Biochemist: The target is a DUF664 domain-containing protein from Bacillales, or possibly one domain of it, and the binder is a 67-residue minibinder.

Target sequence: MHYQVKNNGDYTEKIGELVSMLDITRDGTLKDLEGLSVEDLDYLTDESANSIGMLLAHMAAIEFVHQLITFENRDFSEEEWKVWGAAIDMGEKGRSEIKGFPLSYYLQKLKEVREYTLSQLKMKTDEWLYTEGLWPNGVKVNHYYFWYHVMEDELGHRGQIRLIKKQLRSKSEI

Starting binder, our first reference: QDPFPDYEKMMVRMDSGEEVKAYLKQASDDHPDLSTLAVEKDGKTYYFFAPPFTEEQIVQVVNQRVQ

Folding the sequences together gives this model.
């Protein structure tokens, strides 16, 4: 675990610190996932729950959405929705489509999406973070908020993963 | 059959007078993620990801971004 927020790469100052925070957050997520089996990843606490696997797929999909918005200034395509829709929605569609995969499947998805994020951020300046835009619903936002929110969303789901793991451990103690 | 089973379904009248079918899943306390709006027009589906939409904002995005 790295406990210093600092620019460790070929980024401008604020982008490098943002990347450091994204990396520190991801390291904590990856540590929490060690040793999880397919059965653990598919476990549902009840009929309406999201599994750990669904939450991991969701994190990758949310980062992908923010790539479209901030790097490409565009909305989803139909083909992209076919790939990512179950992960975005979760719910019944997520429960039916996102199951039976090993941990390595989810880690590869997270890695591939993150690699593209980092490749794009290397080409941006700190000024780009303050570029203002609009959500499709007209609400004002900047690129910095979008990428802060990707981290915020992962931290929230990491908390959910820890609760599911606690439930798994409770079941196994009998 | 239903590609949007957990979505609110509606018809949206465009400024042109054309009516299009839309599907909305709003972020809420029960669903804290961002909202998704899907709109069908001329055999194509458009997808928008945003904070919660008002009715006026739905009509606005449909007119501005659905071709």
């Amino acid at each position: 675990m790295h406990y210093q927020v600092k620019n460790n790469g070929d980024y401008t100052e604020k982008i490098g610190e943002l990347v450091s925070m994204l990396d520190i957050t991801r390291d904590g997520t990856l540590k929490d996932l060690e040793g999880l089996s397919v059965e653990d990843l598919d476990y549902l606490t009840d009929e309406s729950a999201n599994s750990i696997g669904m939450l991991l797929a969701h994190m990758a999909a949310i980062e992908f959405v923010h790539q479209l918005i901030t790097f490409e200034n565009r909305d989803f395509s139909e083909e992209e929705w076919k790939v990512w829709g179950a992960a975005i929605d979760m719910g019944e569609k997520g429960r039916s489509e996102i199951k039976g995969f090993p941990l390595s499947y989810y880690l590869q998805k997270l890695k591939e999406v993150r690699e593209y994020t980092l490749s794009q951020l290397k080409m941006k300046t700190d000024e780009w973070l303050y570029t203002e835009g609009l959500w499709p619903n007209g609400v004002k936002v900047n690129h910095y908020y979008f990428w802060y929110h990707v981290m915020e969303d992962e931290l929230g789901h990491r908390g959910q993963i820890r609760l599911i793991k606690k439930q798994l451990r409770s079941k196994s103690e009998i | 059959q239903d590609p949007f089973p957990d979505y609110e379904k509606m018809m949206v009248r465009m400024d042109s007078g054309e009516e299009v079918k839309a599907y909305l899943k709003q972020a809420s306390d029960d669903h804290p993620d961002l909202s998704t709006l899907a709109v069908e027009k001329d055999g194509k589906t458009y997808y928008f990801f945003a904070p919660p939409f008002t009715e006026e904002q739905i009509v606005q995005v449909v007119n501005q971004r659905v071709q």

What is the site like?

Structural biologist: The target offers hydrophobic side chains at V65, F76, W81 and I88, acids at D75, E78, D89 and D153, and a stretch comprising W135, P136 and N137. All structures and binding effects here come from computation, not measurement.

Biochemist: Is complex formation favoured or disfavoured by the binder mutations Y47W and F53T?

Structural biologist: Disfavoured, in the prediction. On the binder's fourth strand, Y47 lies against target E78 and W81, whereas tryptophan keeps only W81. In a nearby loop, T53 replaces packing on target N137 with a hydrogen bond. Either lost contact could be responsible.

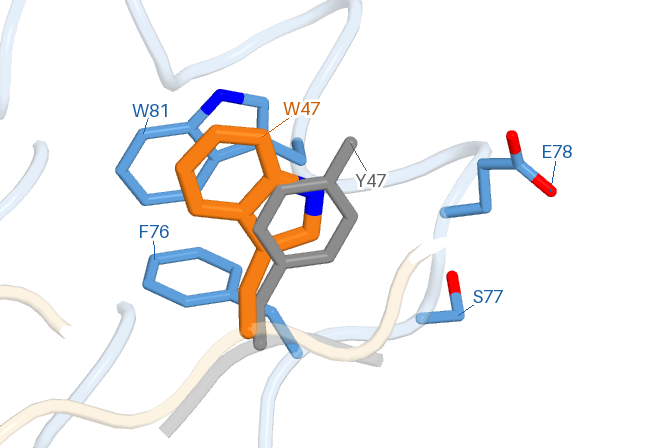
Y47W near target E78 and W81, with the old side chain gray, the new one orange and target residues blue. Only one of the repeated predictions is pictured each time, with dashes for its possible hydrogen bonds; only those that persist from model to model count as bonds in the text.

Biochemist: Up, down or flat: how do Y7H and F48R affect binding?

Structural biologist: Predicted down. Loop residue 7 still touches target D89 but loses its hydrogen bond. R48 stays against target P136 and turns its packing on D75 into a salt bridge, which apparently cannot make up for the mutant's losses.

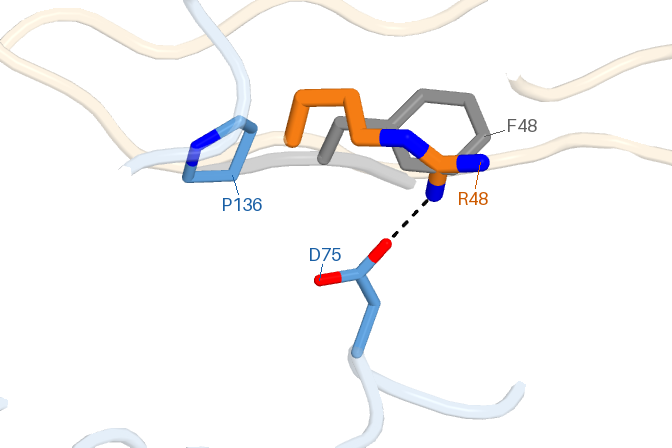
F48R near target D75 and P136.

Biochemist: Summarise the consequence of Y47R with F48V.

Structural biologist: Reduced binding is expected. Arginine keeps target W81 but loses E78, despite their opposite charges, and the shorter valine keeps P136 but loses D75. The two original rings seem to cover this surface better.

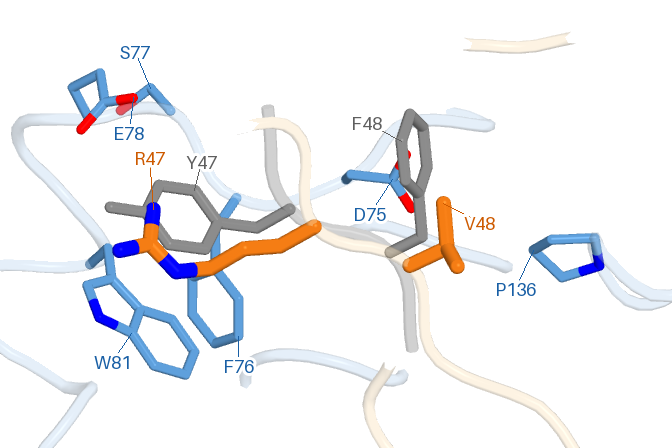
Y47R and F48V near target D75, E78, W81 and P136.

Biochemist: If A50R is made, does binding suffer?

Structural biologist: Yes, it is predicted to. A50, ending the fourth strand, nestles against target W135, P136 and N137. Arginine gains a salt bridge to D75 but leaves N137, and binder P51 and P52 lose their backbone hydrogen bonds to that residue. The bulk probably displaces the loop.

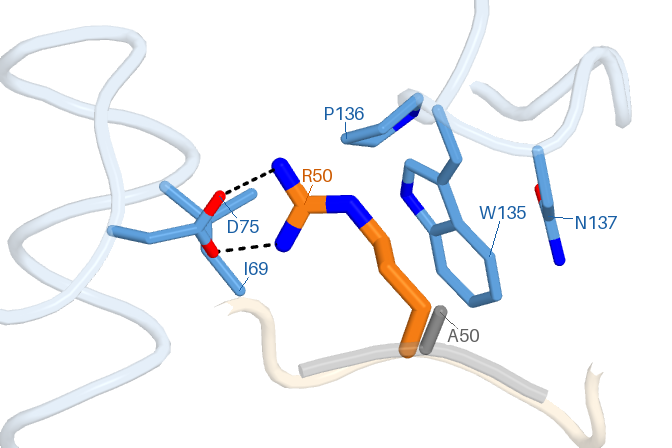
A50R near target D75, W135, P136 and N137.

Biochemist: Do T45A and Y47P improve recognition of the target?

Structural biologist: No, modelled recognition worsens. T45 loses its packing and backbone hydrogen bond with target E78, and P47 retains only W81. Proline lacks an amide hydrogen and suits strands poorly, so it may disturb this whole segment.

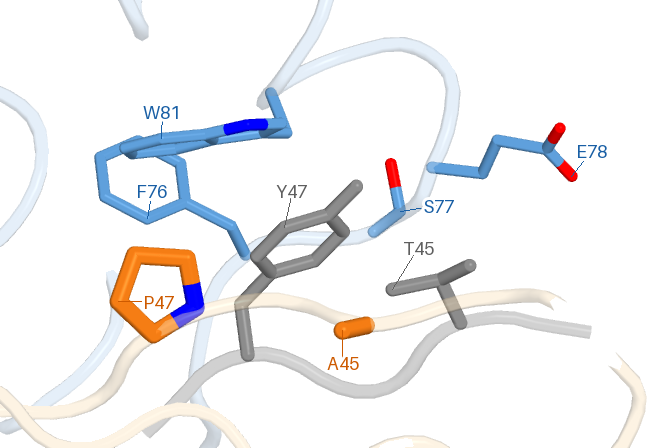
Y47P and T45A near target E78 and W81.

Biochemist: What's the effect of F49L?

Structural biologist: Positive, as computed, and this mutant becomes the reference. Leucine on the fourth strand meets the same hydrophobic target residues as phenylalanine: V65, F76 and I88. It may fit more comfortably, but the contacts don't explain the gain.

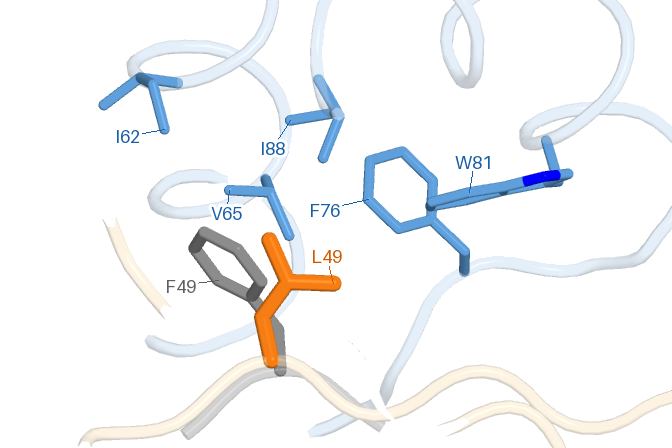
F49L near target V65, F76 and I88.

Biochemist: Does restoring the ring with L49F, alongside V61A, favour the complex?

Structural biologist: Formation is predicted to be about the same, so the reference stays. F49 adds target W81 to its partners. In the binder's helix, A61 only grazes target P136, which binder F53 now contacts. Since leucine alone beats phenylalanine, V61A may be compensating.

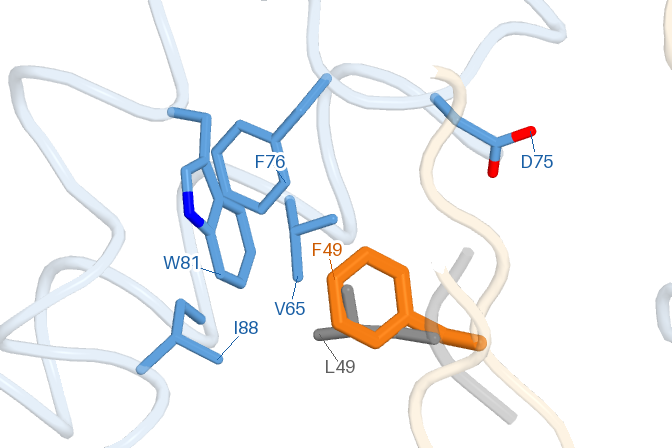
L49F near target V65, F76, W81 and I88.

Biochemist: Up, down or flat for L49S with R65N?

Structural biologist: Flat, by the prediction. Serine gives up the hydrophobic patch and hydrogen-bonds to target D75 through both backbone and side chain. Binder helix residue 65 loses its D75 salt bridge and P136 packing. The new bonds, plus binder Y47 reaching target F76, may offset those losses.

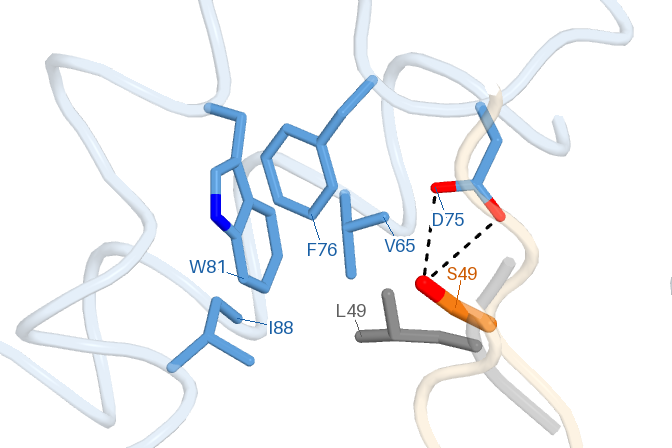
L49S near target V65, D75, F76 and I88.

Biochemist: How would you summarise T36L with A50T?

Structural biologist: Weaker predicted binding. On the third strand, L36 extends from target W81 to I88 and D89. T50 hydrogen-bonds to the target's N137 backbone but loses W135. Position 50 may again dislike extra bulk, though leucine could share the blame.

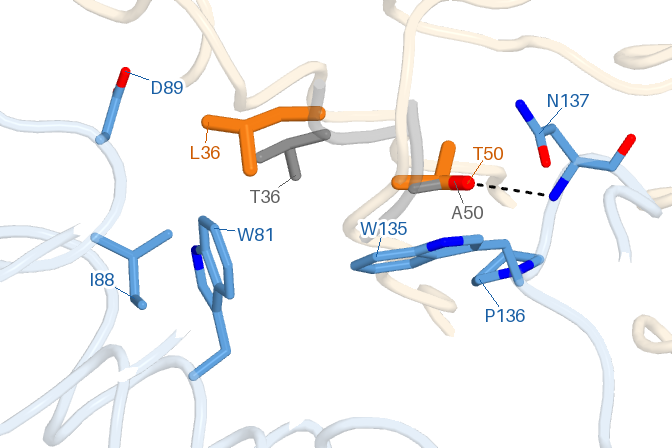
A50T and T36L near target W81, I88, D89, W135 and N137.

Biochemist: Does binding suffer with D33A and L49I?

Structural biologist: No, it is expected to hold steady. Alanine in the loop sacrifices a hydrogen bond to target H58 but removes a negative charge near target D153, and these may cancel. I49 stays in the hydrophobic patch, exchanging I88 for W81.

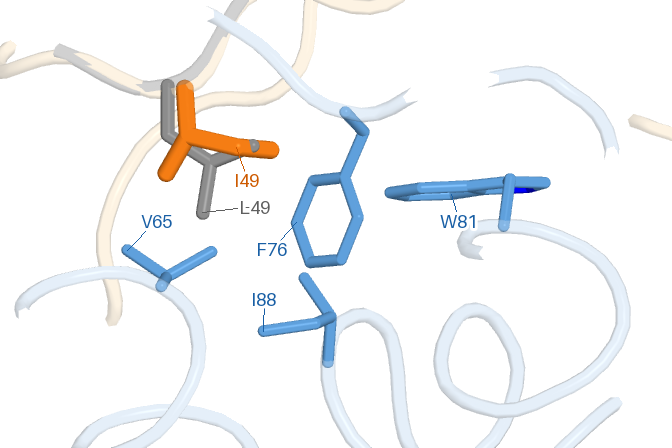
L49I near target V65, F76, W81 and I88.

Biochemist: Is recognition better with F48A and P51M?

Structural biologist: No, it is computed to be worse. M51 preserves proline's packing on target W135 and backbone bond to N137. A48 loses target D75, and binder L49 slips off I88. Removing the ring may loosen the strand, though the loop's lost proline could also matter.

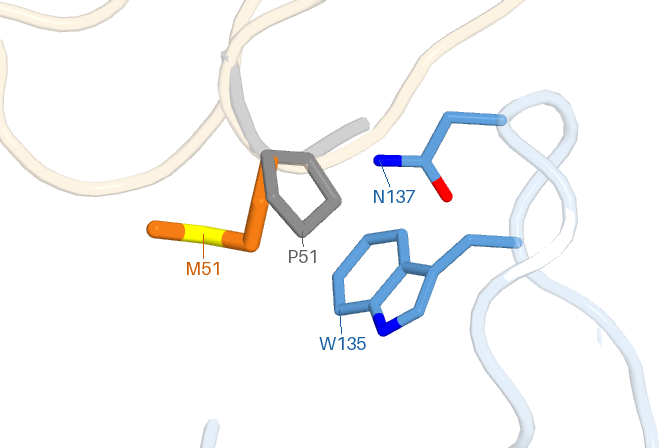
P51M near target W135 and N137.

Biochemist: A verdict on D33G with V61A?

Structural biologist: Positive, in the model, so both join the reference. Glycine makes no lasting contact, giving up target H58 but ending the like-charge approach to D153. A61 again draws back from target P136 as binder F53 moves in. Charge relief, loop flexibility or repacking could each contribute.

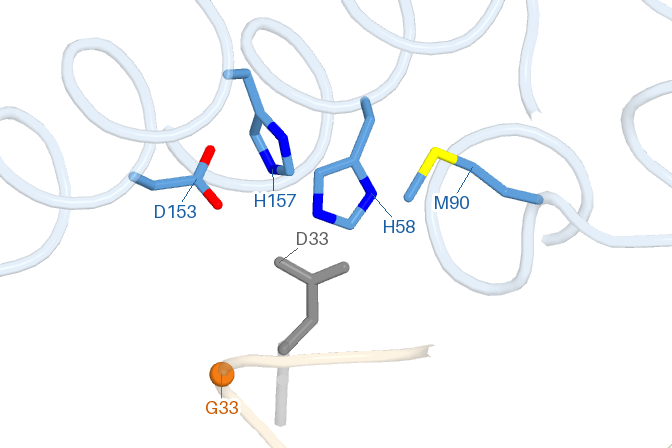
D33G near target H58 and D153.

Biochemist: Do T45Y and Q57D favour or disfavour complex formation?

Structural biologist: It is strongly disfavoured in the prediction. Y45 keeps the backbone bond to target E78. Helix residue 57 still touches target N137 but loses its hydrogen bond to that backbone. Aspartate is shorter than glutamine and cannot donate such a bond, but this hardly explains so large a drop.

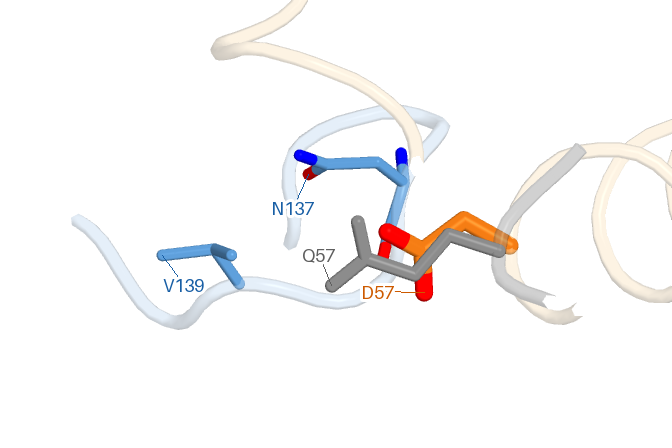
Q57D near target N137 and V139.

Biochemist: Is binding up, down or flat with L49F and P52D?

Structural biologist: Computed as flat, so neither is kept. F49 adds target V65 and W81 to F76 and I88. D52 retains the backbone bond to target N137, while binder P51 loses its own. Broader contact at 49 again brings no net gain.

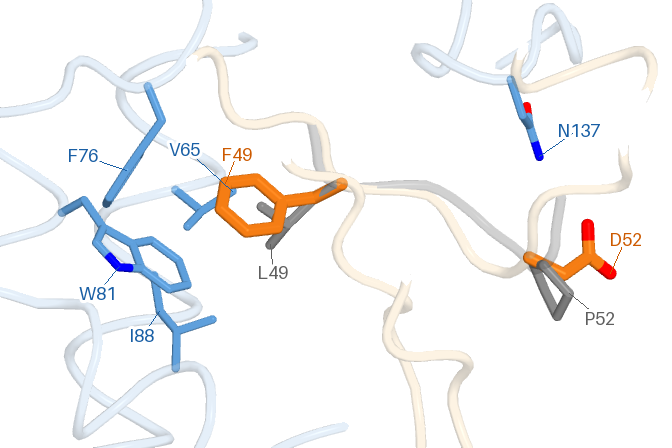
L49F and P52D near target V65, F76, W81, I88 and N137.

Biochemist: Sum up P3V with K44Q.

Structural biologist: Modelled binding is reduced. Loop residue 3 loses a faint contact with target K93, and strand residue 44 only brushes target E78 before and after. Binder D6 also loses its hydrogen bond to the target's E92 backbone. Proline may steady the N-terminus, or lysine's charge may suit this acidic surface.

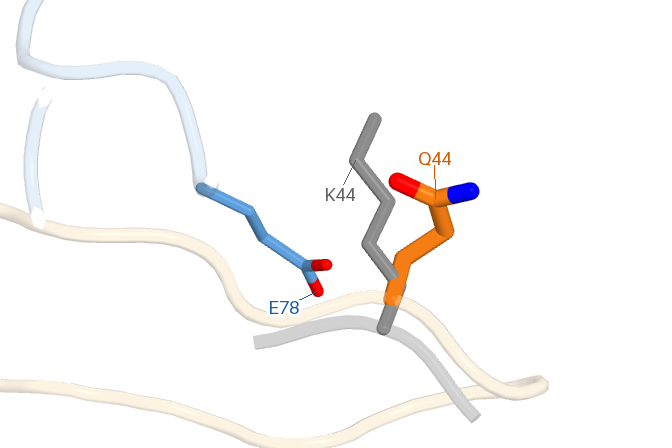
K44Q near target E78.

Biochemist: Would H31D and P52E make binding suffer?

Structural biologist: No, predicted binding improves, giving a new reference. Loop residue H31 only skims target I88, D89 and M90. Aspartate hydrogen-bonds to H58 and rests on M90, despite approaching D153, while binder D30 gains a backbone bond to target Q160. E52 keeps its backbone bond to target N137, although binder P51 and Q57 lose their bonds to it. Better anchoring around 31 is plausible, but neither mutation is tested alone.

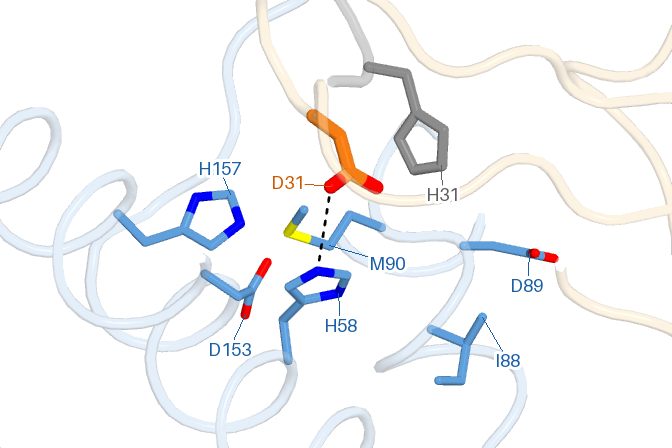
H31D near target H58, M90 and D153.

Biochemist: Does A61R improve recognition?

Structural biologist: No, predicted recognition is far worse. Where alanine hardly reaches target P136, arginine packs against it and hydrogen-bonds to its backbone. Yet binder D31 loses target H58 and M90, and D30 loses Q160. The long side chain probably shifts the binder, disrupting that distant loop.

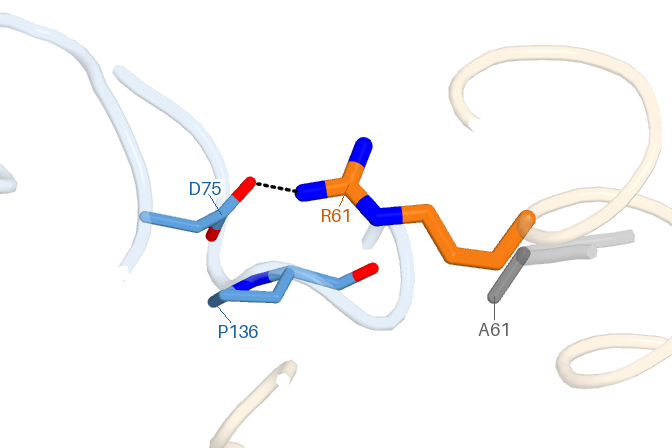
A61R near target D75 and P136.

Biochemist: Which design is best overall?

Structural biologist: The one carrying H31D, D33G, F49L, P52E and V61A. It is predicted to bind far better than the start, with a confidently modelled interface.

Final binder: QDPFPDYEKMMVRMDSGEEVKAYLKQASDDDPGLSTLAVEKDGKTYYFLAPEFTEEQIVQAVNQRVQ

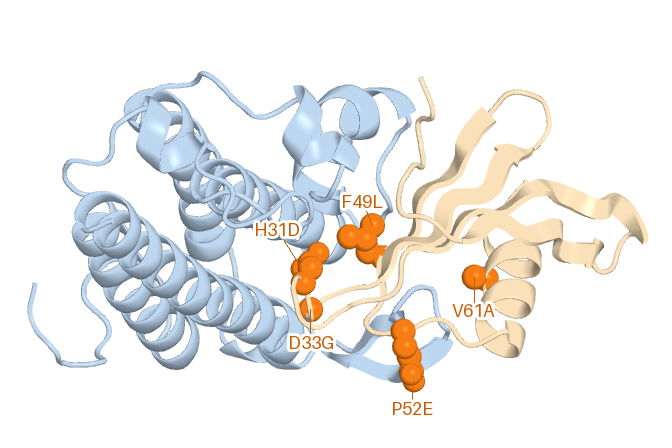
The whole final complex, with the target pale blue, the binder pale orange and side chains that differ from the start as orange spheres.

Biochemist: What does this target want from a binder?

Structural biologist: The predictions favour a closely fitted fourth strand: Y47 against target E78 and W81, F48 against D75 and P136, leucine at 49 against V65, F76 and I88, and a small A50 beside W135 and N137. Position 49 tolerates other residues, at least in combination.

Around that strand, they favour binder Y7 and K25 hydrogen-bonding to target D89, F53 on P136, Q57 on N137, and R65 paired with D75. D31 near target H58, G33, E52 and a small A61 also belong, though each is supported only as part of a pair.

They disfavour arginine at 50 or 61, even where it adds a salt bridge or hydrogen bond, and every mutant that replaces the ring at 47 or 48 fares worse. T45Y with Q57D is also best avoided. Here a new contact seems worthwhile only if the rest of the interface stays seated.